User: The target is acyl carrier protein phosphodiesterase from Thermonema, possibly one domain of it. The starting binder is a nanobody, and both chains are numbered sequentially.
Target sequence: MNYLAHCVLSGEEEAVLFGNFIADSVRGKEALNYPPLILRGIRLHHAIDTYTDAHPLVRHSKSLLWATQKHYAAVIVDLVYDHFLAAQFEQWFGCSLWHYTQEVYRIVDAFASYMPPRVQRFYPYMKKQNWLYEYRRREGLQRALEGIGRRSRHANRLAVAMRDIEQHYETLQDDFSSFFPEIQRFSRQWLAYQSTQ
Starting nanobody sequence: QVQLVESGGGLVQPGGSLRLSCAASGFTLSKYAMSWVRQAPGEGFEWVSSILIDGSVIDGDSAKGRFTTSRDDAKNTLYLQMSNLQPEDTGVYYCATGIGRRFLKGSLSWGQGTQVTVSS

Backbone model:
Amino acid sequence: MNYLAHCVLSGEEEAVLFGNFIADSVRGKEALNYPPLILRGIRLHHAIDTYTDAHPLVRHSKSLLWATQKHYAAVIVDLVYDHFLAAQFEQWFGCSLWHYTQEVYRIVDAFASYMPPRVQRFYPYMKKQNWLYEYRRREGLQRALEGIGRRSRHANRLAVAMRDIEQHYETLQDDFSSFFPEIQRFSRQWLAYQSTQ
Amino acid sequence: QVQLVESGGGLVQPGGSLRLSCAASGFTLSKYAMSWVRQAPGEGFEWVSSILIDGSVIDGDSAKGRFTTSRDDAKNTLYLQMSNLQPEDTGVYYCATGIGRRFLKGSLSWGQGTQVTVSS
């Protein structure tokens, strides 16, 4: 799963959301240099990724794309799941996606002094163009896939990714819809366990 | 067409109990995440609890150990059972779509609220 999913799974602590948001840009031992609640968010991010990567439904989704995309199936499924989440956001959360994206940006801005260099480079563009909101549309998903394709020597495979996604769209959506309640429960339980430690 | 109507508030002594109801019309309550939210006099909104689509409940600090949130799908109604009420629980109680504090600003629908007053 990608940025939108990690944000919504972060519970009520703003510092945990920030830690989860930056986690991919924080290397190993560097995480220990952060305040305790930010570190908890970084650890939550990795716990979510570990759970997601092992899940049979997520593996099934990846298998649908494996023939054409190989190891890129994982990053494509991450983007597709954020697309389904964004497109169905009001059902899942009872909340306008646009308003939620603004709340995420307010939180991330409040922790700007802790922002890793890689996040400092992309975040202004994410906020200005509202990437979290644009994922709700197939055009936004396509733009995200094209961005990955430009950075990868496998650009030809990613150029056909939208066709593969559309071929399996209902099955991928069913997998997400069955998976997401499970990761919501896992994330809540994980956070509750940490608060007792 | 979407409406949320709270009821069950009132005056109660410290240590007392109340059951709040939120009747939904114009949509199926169980297809959306729902919350109880309260506002004390002169204060901002405080998230009390949420119930997710799968029926699981997340409690805010004020609800833990004292309040129970539930949903009756057949009646399309959300409940808040409050016990051991204290004067600091006084306020207007709302039901709304959304989960937790971060989703309140973007909530799709709010009820009108029901007053709870805890005093001796």
All structures and rankings discussed here are computed predictions; none is a laboratory measurement. What does the first mutation, A33G in CDR1, do?

Expert: The A33G variant ranks about the same as the starting design, which therefore stays the best design so far. In that design, the binder's Ala33 packs against the target's Phe93. Gly33 has no side chain to pack and only grazes the stretch from Trp92 to Gly94 and neighbouring Gln91. The lost methyl group was probably making a small contribution.

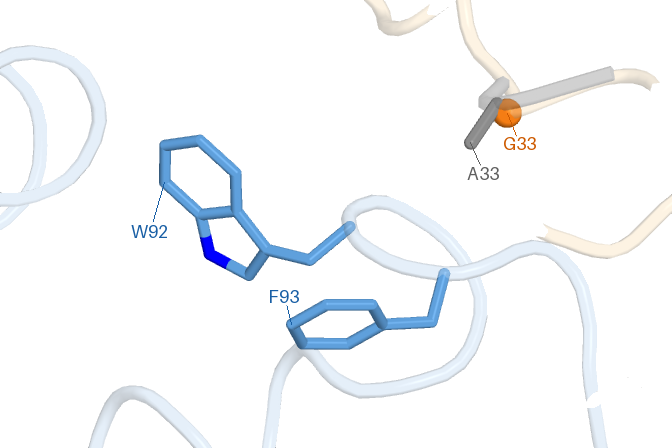
Close-up of A33G, with the old side chain gray, the new one orange and the target's Trp92 and Phe93 blue. These views use one predicted model apiece and draw its polar contacts as dashes; the description keeps to bonds found in a majority of the models.

User: Next is S107E, in CDR3. How does swapping a small polar residue for a larger, negatively charged one turn out?

Expert: It ranks far worse, so Ser107 stays. The binder's Ser107 lightly touches the target's Gly94 and Cys95, in a loop. With Glu107, the prediction no longer settles on a trustworthy placement, so there are no new contacts to interpret. Glutamate's extra size or its charge may be unwelcome here; this variant alone can't separate the two.

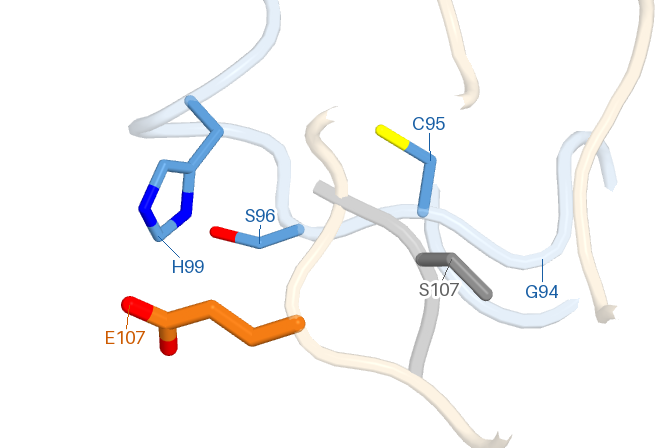
Close-up of S107E, laid onto the earlier design's pose, with the target's Gly94, Cys95, Ser96 and His99.

User: What about Y32R in CDR1, which trades an aromatic ring for a positive charge?

Expert: This variant ranks far worse, and the best design so far keeps Tyr32. Tyr32 packs on the target's Glu90 and Gln91, while Arg32 merely brushes Gln91. The binder's Asp54 gains a salt bridge with the target's Arg188, but Ala33 loses its packing on Phe93. The likely cost is the tyrosine's broad aromatic contact: despite Glu90 being nearby, no salt bridge to Arg32 is predicted.

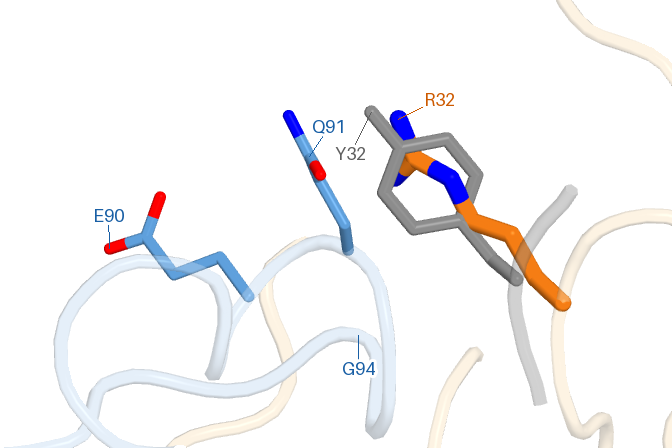
Close-up of Y32R, with the target's Glu90, Gln91 and Gly94.

User: Now two mutations together: I53V + G98D. The first trims a greasy side chain in CDR2; the second puts a negative charge on a CDR3 glycine. What happens?

Expert: The pair ranks far worse and is not carried forward. Before the change, the binder's Ile53 packs on the target's Trp92, and Gly98 sits lightly against Phe93 and Gly94. Afterwards the model offers no dependable pose. Valine is a mild substitution, whereas aspartate adds both bulk and charge, but the pair doesn't show which mutation is responsible.

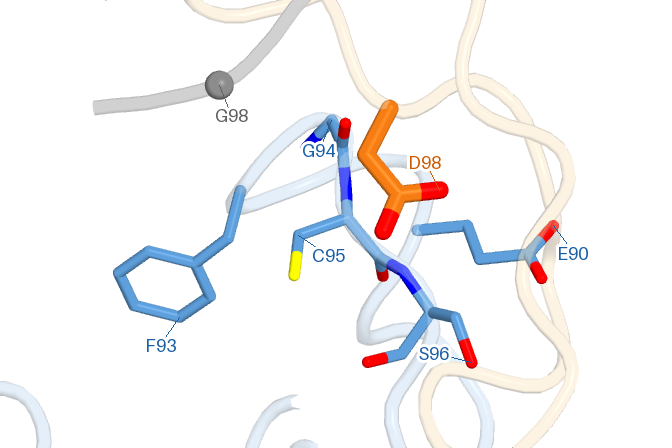
Close-up of G98D, laid onto the earlier design's pose, with the target's Glu90, Phe93, Gly94, Cys95 and Ser96.

User: Back to position 107: would S107L, greasy instead of charged, fare differently?

Expert: No, it also ranks far worse, and serine remains in the best design so far. Ser107's light contact with the target's Gly94 and Cys95 gives way to a complex the model cannot place with confidence. Since leucine carries no charge, size is the simplest explanation that covers both variants: each new side chain is larger than serine.

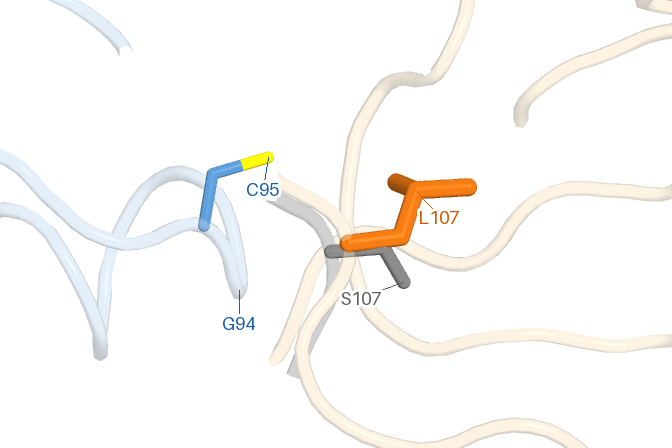
Close-up of S107L, with the target's Gly94 and Cys95.

User: And G98R by itself, placing a long, positively charged side chain on that CDR3 glycine?

Expert: G98R ranks far worse, leaving the best design so far as it was. The binder's Gly98 makes only slight contact with the target's Phe93 and Gly94, yet replacing it leaves the predicted binding mode unreliable. There is probably little room for a long side chain here.

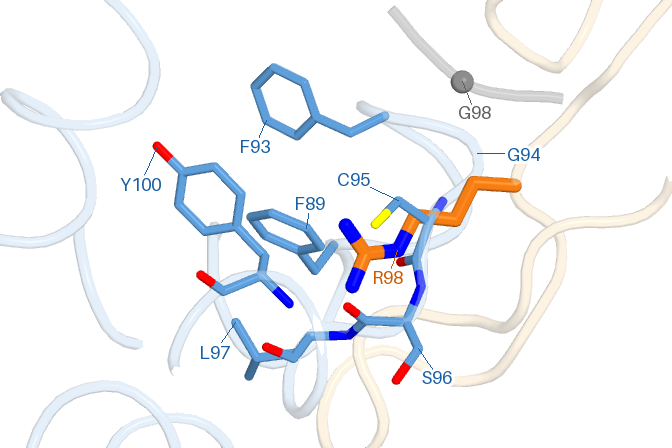
Close-up of G98R, laid onto the earlier design's pose, with the target's Phe89, Phe93, Gly94, Cys95, Ser96, Leu97 and Tyr100.

User: Further along CDR3, what does G100T + R102A do? One mutation adds a side chain and the other cuts a long one short.

Expert: The double variant ranks far worse, so neither mutation is kept. The binder's Gly100 barely meets the target's Glu12. Arg102 does much more: its side chain hydrogen-bonds to the backbone of Gly11 and Glu12 and packs on Glu12, Leu17, Glu103 and Ile107. No confident arrangement survives the change. Alanine can't make those side-chain hydrogen bonds, a plausible cause, but the contribution of G100T remains unknown.

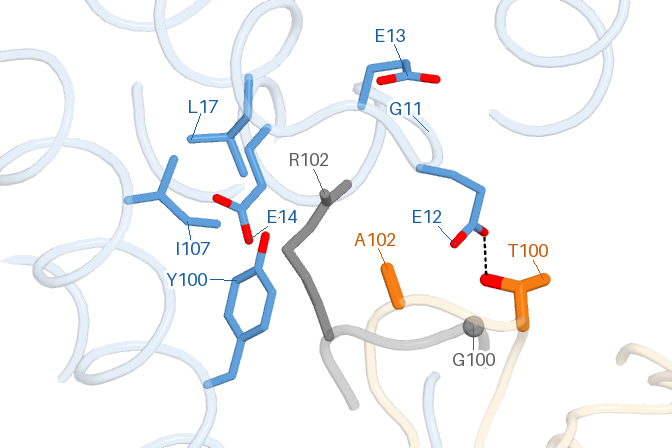
Close-up of R102A + G100T, with the target's Gly11, Glu12, Glu13, Glu14, Leu17, Tyr100 and Ile107.

User: Could a much smaller side chain work at position 98? Try G98S.

Expert: G98S still ranks far worse, and the glycine is retained. As with arginine, the slight contact with the target's Phe93 and Gly94 is replaced by an uncertain prediction. Serine is small and uncharged, so the problem may be the presence of any side chain at all.

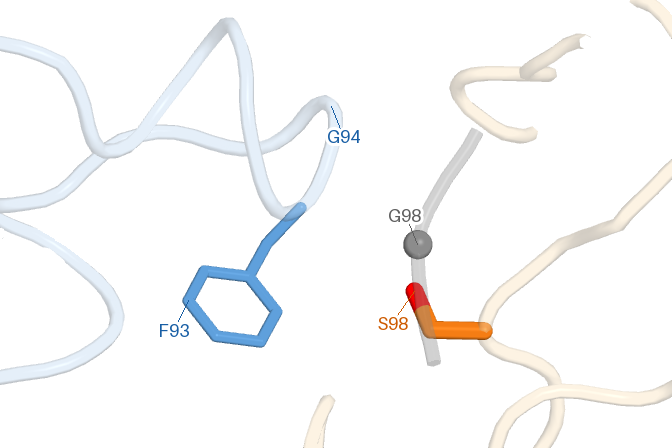
Close-up of G98S, with the target's Phe93 and Gly94.

User: What if position 33 in CDR1 goes the other way, from alanine up to a large aromatic, A33Y?

Expert: A33Y ranks far worse and is dropped. Ala33 packs neatly enough on the target's Phe93, but with Tyr33 the model loses its confident pose. Given that glycine made little difference here, the position seems to tolerate less bulk better than a great deal more.

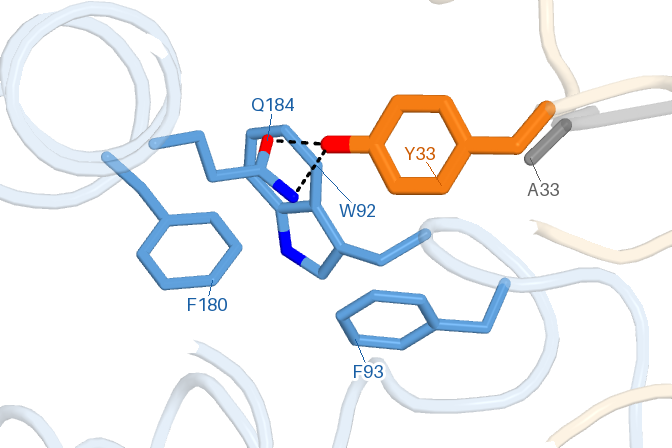
Close-up of A33Y, with the target's Trp92, Phe93, Phe180 and Gln184.

User: Next comes L52F + G98A: a larger, aromatic side chain in CDR2 and the smallest possible side chain at position 98. How does the pair do?

Expert: It ranks far worse, and the best design so far keeps Leu52 and Gly98. Leu52 packs on the target's Arg188, and Gly98 lies lightly against Phe93 and Gly94; neither contact can be followed into the variant, whose pose is unreliable. The earlier failures at position 98 make G98A a suspect, but L52F hasn't been tested separately, so the blame stays open.

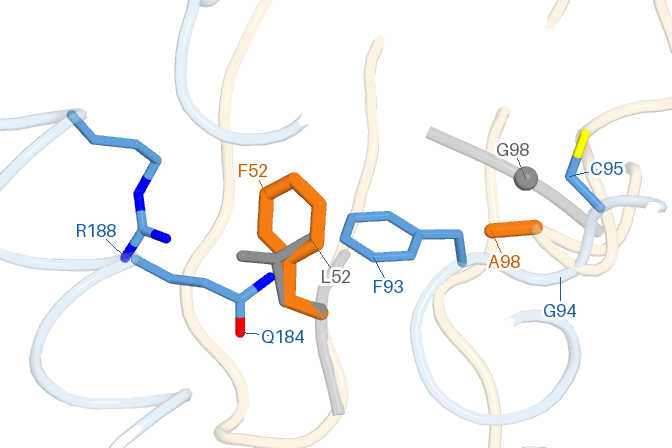
Close-up of G98A + L52F, laid onto the earlier design's pose, with the target's Phe93, Gly94, Cys95, Gln184 and Arg188.

User: Near the end of CDR3, what does L108H do, exchanging a greasy side chain for a more polar ring?

Expert: L108H ranks far worse, so the leucine stays. The binder's Leu108 packs on the target's Glu90, Gly94 and Cys95, and its backbone pairs with that of Gly94 through a hydrogen bond. With His108, no credible pose emerges. Histidine is probably too polar to replace leucine's greasy packing.

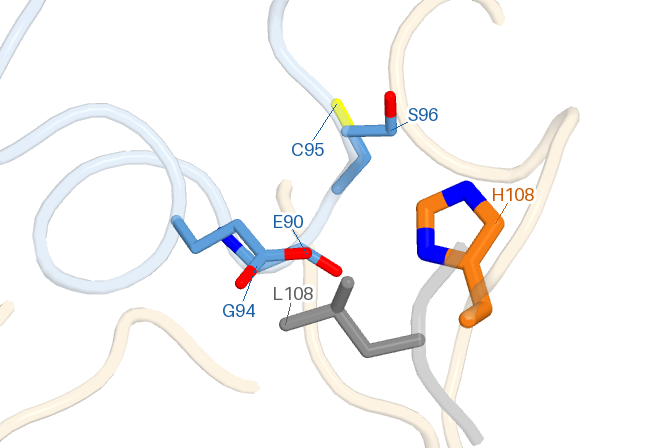
Close-up of L108H, with the target's Glu90, Gly94, Cys95 and Ser96.

User: In CDR1, K31D reverses a charge. Does that matter?

Expert: Hardly: the variant ranks about the same, and the best design so far is retained. Both Lys31 and Asp31 only skim the target's Gln91, which fits the small effect of even a full charge reversal. Elsewhere, the binder's Ser56 loses its hydrogen bond to the target's Arg188, without a visible penalty in the ranking.

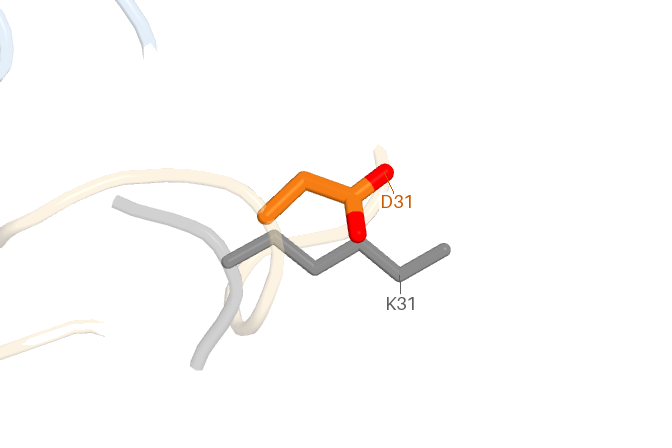
Close-up of K31D, where no target residue is close enough to be drawn.

User: What about T97N at the start of the CDR3 contacts, one polar side chain for another?

Expert: T97N ranks far worse and is not adopted. The binder's Thr97 packs on the target's Gly94, and its side chain hydrogen-bonds to that residue's backbone. Asparagine can also form hydrogen bonds, yet the prediction loses its footing. Polarity alone therefore seems insufficient; asparagine's different size and shape may matter.

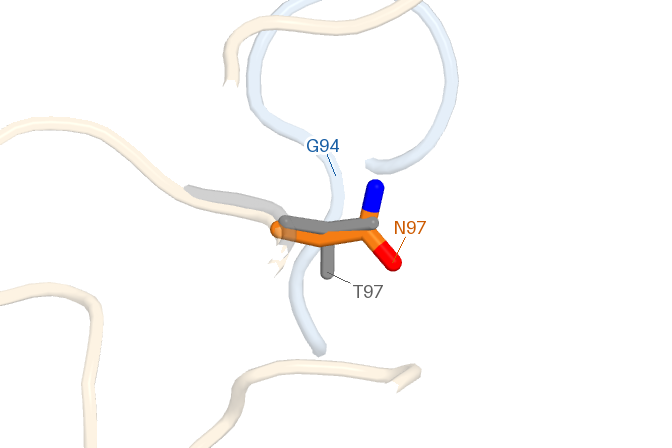
Close-up of T97N, with the target's Gly94.

User: Then T97S + L108R, a close relative of threonine together with a positive charge in place of leucine?

Expert: That pair ranks far worse, and both original residues remain. Thr97's hydrogen bond and packing at the target's Gly94, and Leu108's packing on Glu90, Gly94 and Cys95, give way to a pose too doubtful to read. Arginine is a poor match for leucine's greasy role, which may contribute, but the result doesn't clear or condemn T97S.

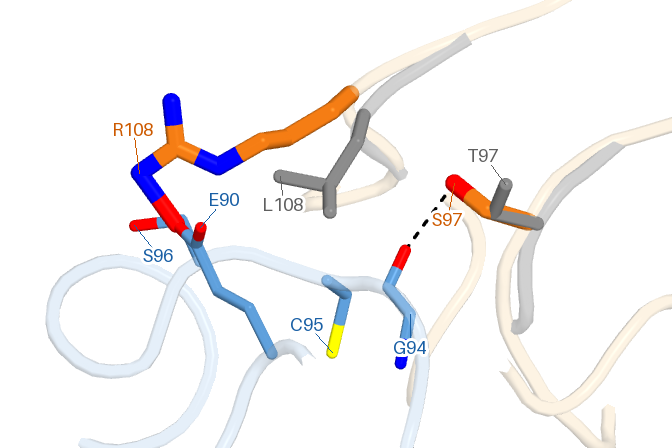
Close-up of L108R + T97S, with the target's Glu90, Gly94, Cys95 and Ser96.

User: Here is L52F again, now with R101S, which shortens a charged CDR3 side chain: L52F + R101S. What is the result?

Expert: This variant ranks better and becomes the best design so far, carrying both mutations forward. Phe52 still packs on the target's Arg188. Position 101 keeps its backbone hydrogen bond to Glu12, while the side-chain bond moves from Glu12's backbone, with arginine, to Glu12 itself, with serine. Asp54 gains a salt bridge with Arg188, and Gly98 a backbone-to-backbone hydrogen bond with Phe93. Against that, Tyr32, Ala33 and Ile53 lose packing on Glu90, Phe93 and Trp92 respectively. The added polar contacts may outweigh those losses, but the gain belongs to the pair.

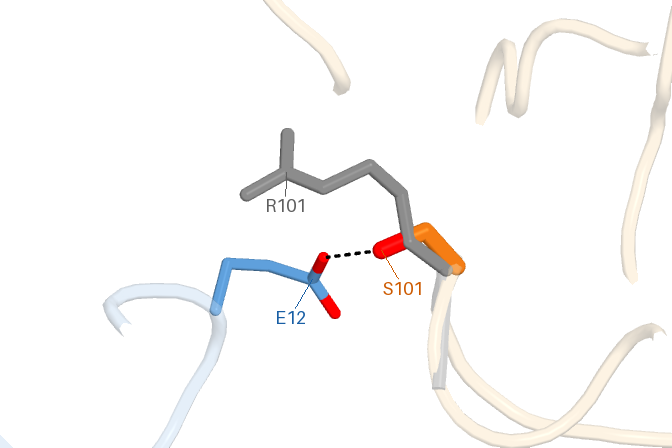
Close-up of R101S, with the target's Glu12.

User: On this new background, how does T97N + G98R do?

Expert: It ranks far worse, so the L52F + R101S design stands. Thr97's contacts with the target's Gly94 and Gly98's backbone bond to Phe93 no longer appear in any confident pose. Each mutation also failed singly in the starting design, so the new background evidently doesn't rescue them together. Bulk at position 98 remains a likely problem.

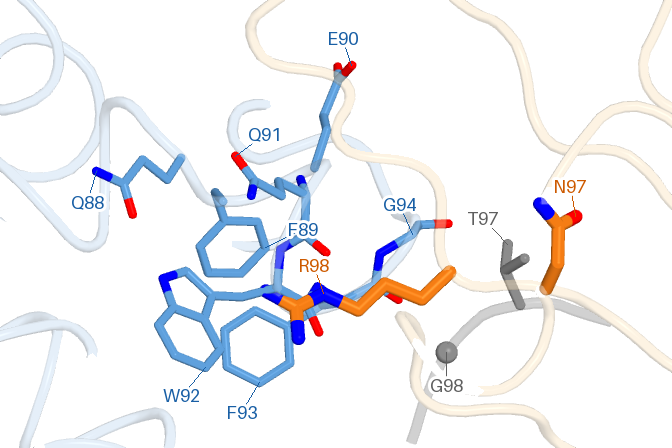
Close-up of G98R + T97N, laid onto the earlier design's pose, with the target's Gln88, Phe89, Glu90, Gln91, Trp92, Phe93 and Gly94.

User: And G98E + G106D, which puts negative charges on two CDR3 glycines?

Expert: The variant ranks far worse, and both glycines are kept. In the best design so far, Gly98 and Gly106 form backbone-to-backbone hydrogen bonds with the target's Phe93 and Ser96. Neither can be confirmed after the change, because the modelled pose is no longer dependable. Added bulk and charge may disturb this backbone pairing, though the separate effect of G106D is unknown.

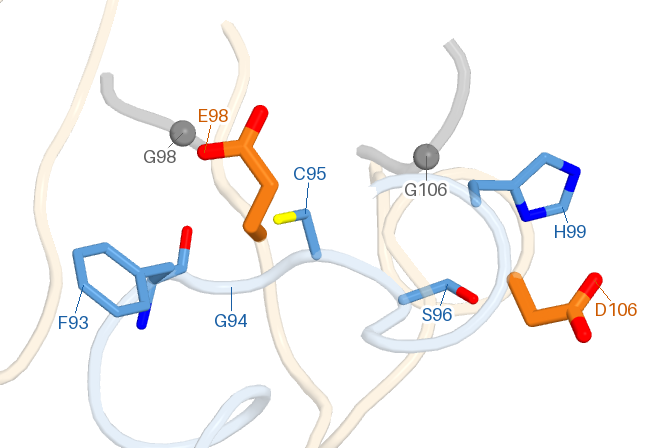
Close-up of G98E + G106D, laid onto the earlier design's pose, with the target's Phe93, Gly94, Cys95, Ser96 and His99.

User: What does R102K do, changing one long, positively charged CDR3 side chain for another?

Expert: R102K ranks better and joins L52F and R101S in the best design so far. Lys102 reproduces arginine's listed contacts: side-chain hydrogen bonds to the backbone of the target's Gly11 and Glu12, and packing on Leu17, Tyr100, Glu103 and Ile107. Keeping the length and positive charge explains why the contacts survive, but they don't explain why lysine ranks higher.

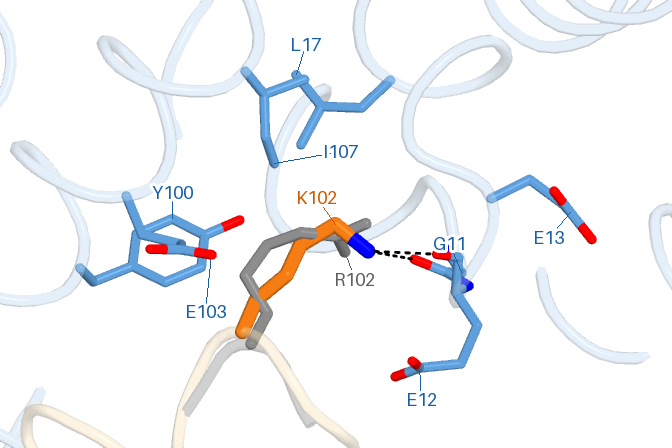
Close-up of R102K, with the target's Gly11, Glu12, Glu13, Leu17, Tyr100, Glu103 and Ile107.

User: With all the variants covered, which design is best overall?

Expert: The design combining L52F, R101S and R102K is best, and it ranks far better than the start. Its predicted interface is confident.
Final nanobody sequence: QVQLVESGGGLVQPGGSLRLSCAASGFTLSKYAMSWVRQAPGEGFEWVSSIFIDGSVIDGDSAKGRFTTSRDDAKNTLYLQMSNLQPEDTGVYYCATGIGSKFLKGSLSWGQGTQVTVSS

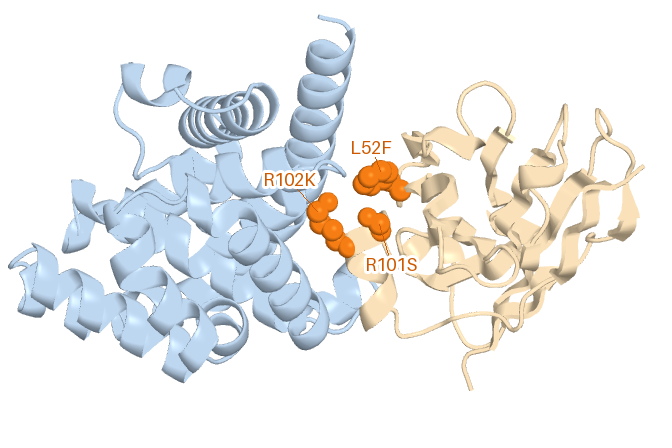
The whole final complex, with the target pale blue, the binder pale orange and the side chains that differ from the start shown as orange spheres.

User: So what does this target want from a binder?

Expert: The predictions favor a CDR3 that fits closely along the target's Phe93–Ser96 stretch. Position 98 is best left as glycine: serine and arginine each fail alone, and every combination containing another residue there fails too. Serine suits position 107, where glutamate and leucine both fail. Keep threonine at 97, since asparagine fails, though serine is untested alone. Position 108 favors a greasy leucine over histidine, and probably over arginine. Gly106 is worth keeping for its backbone bond, with the caution that its replacement was tested only alongside G98E.

Around the target's Gly11 and Glu12, position 102 wants a long, positively charged side chain, with lysine preferred to arginine. Shortening it to alanine looks risky, but that was tried only with G100T. Serine at 101 keeps contact with Glu12, and phenylalanine at 52 packs on Arg188; their benefit is established only as a pair. Asp54 was never varied, but its negative charge suits the target's Arg185 and Arg188.

In CDR1, position 32 favors aromatic tyrosine over arginine. Position 33 should stay small, as glycine is tolerated and tyrosine is not, while position 31 accepts either charge with little effect. Above all, avoid adding bulk where CDR3 runs close to the target, even where the existing contact looks slight.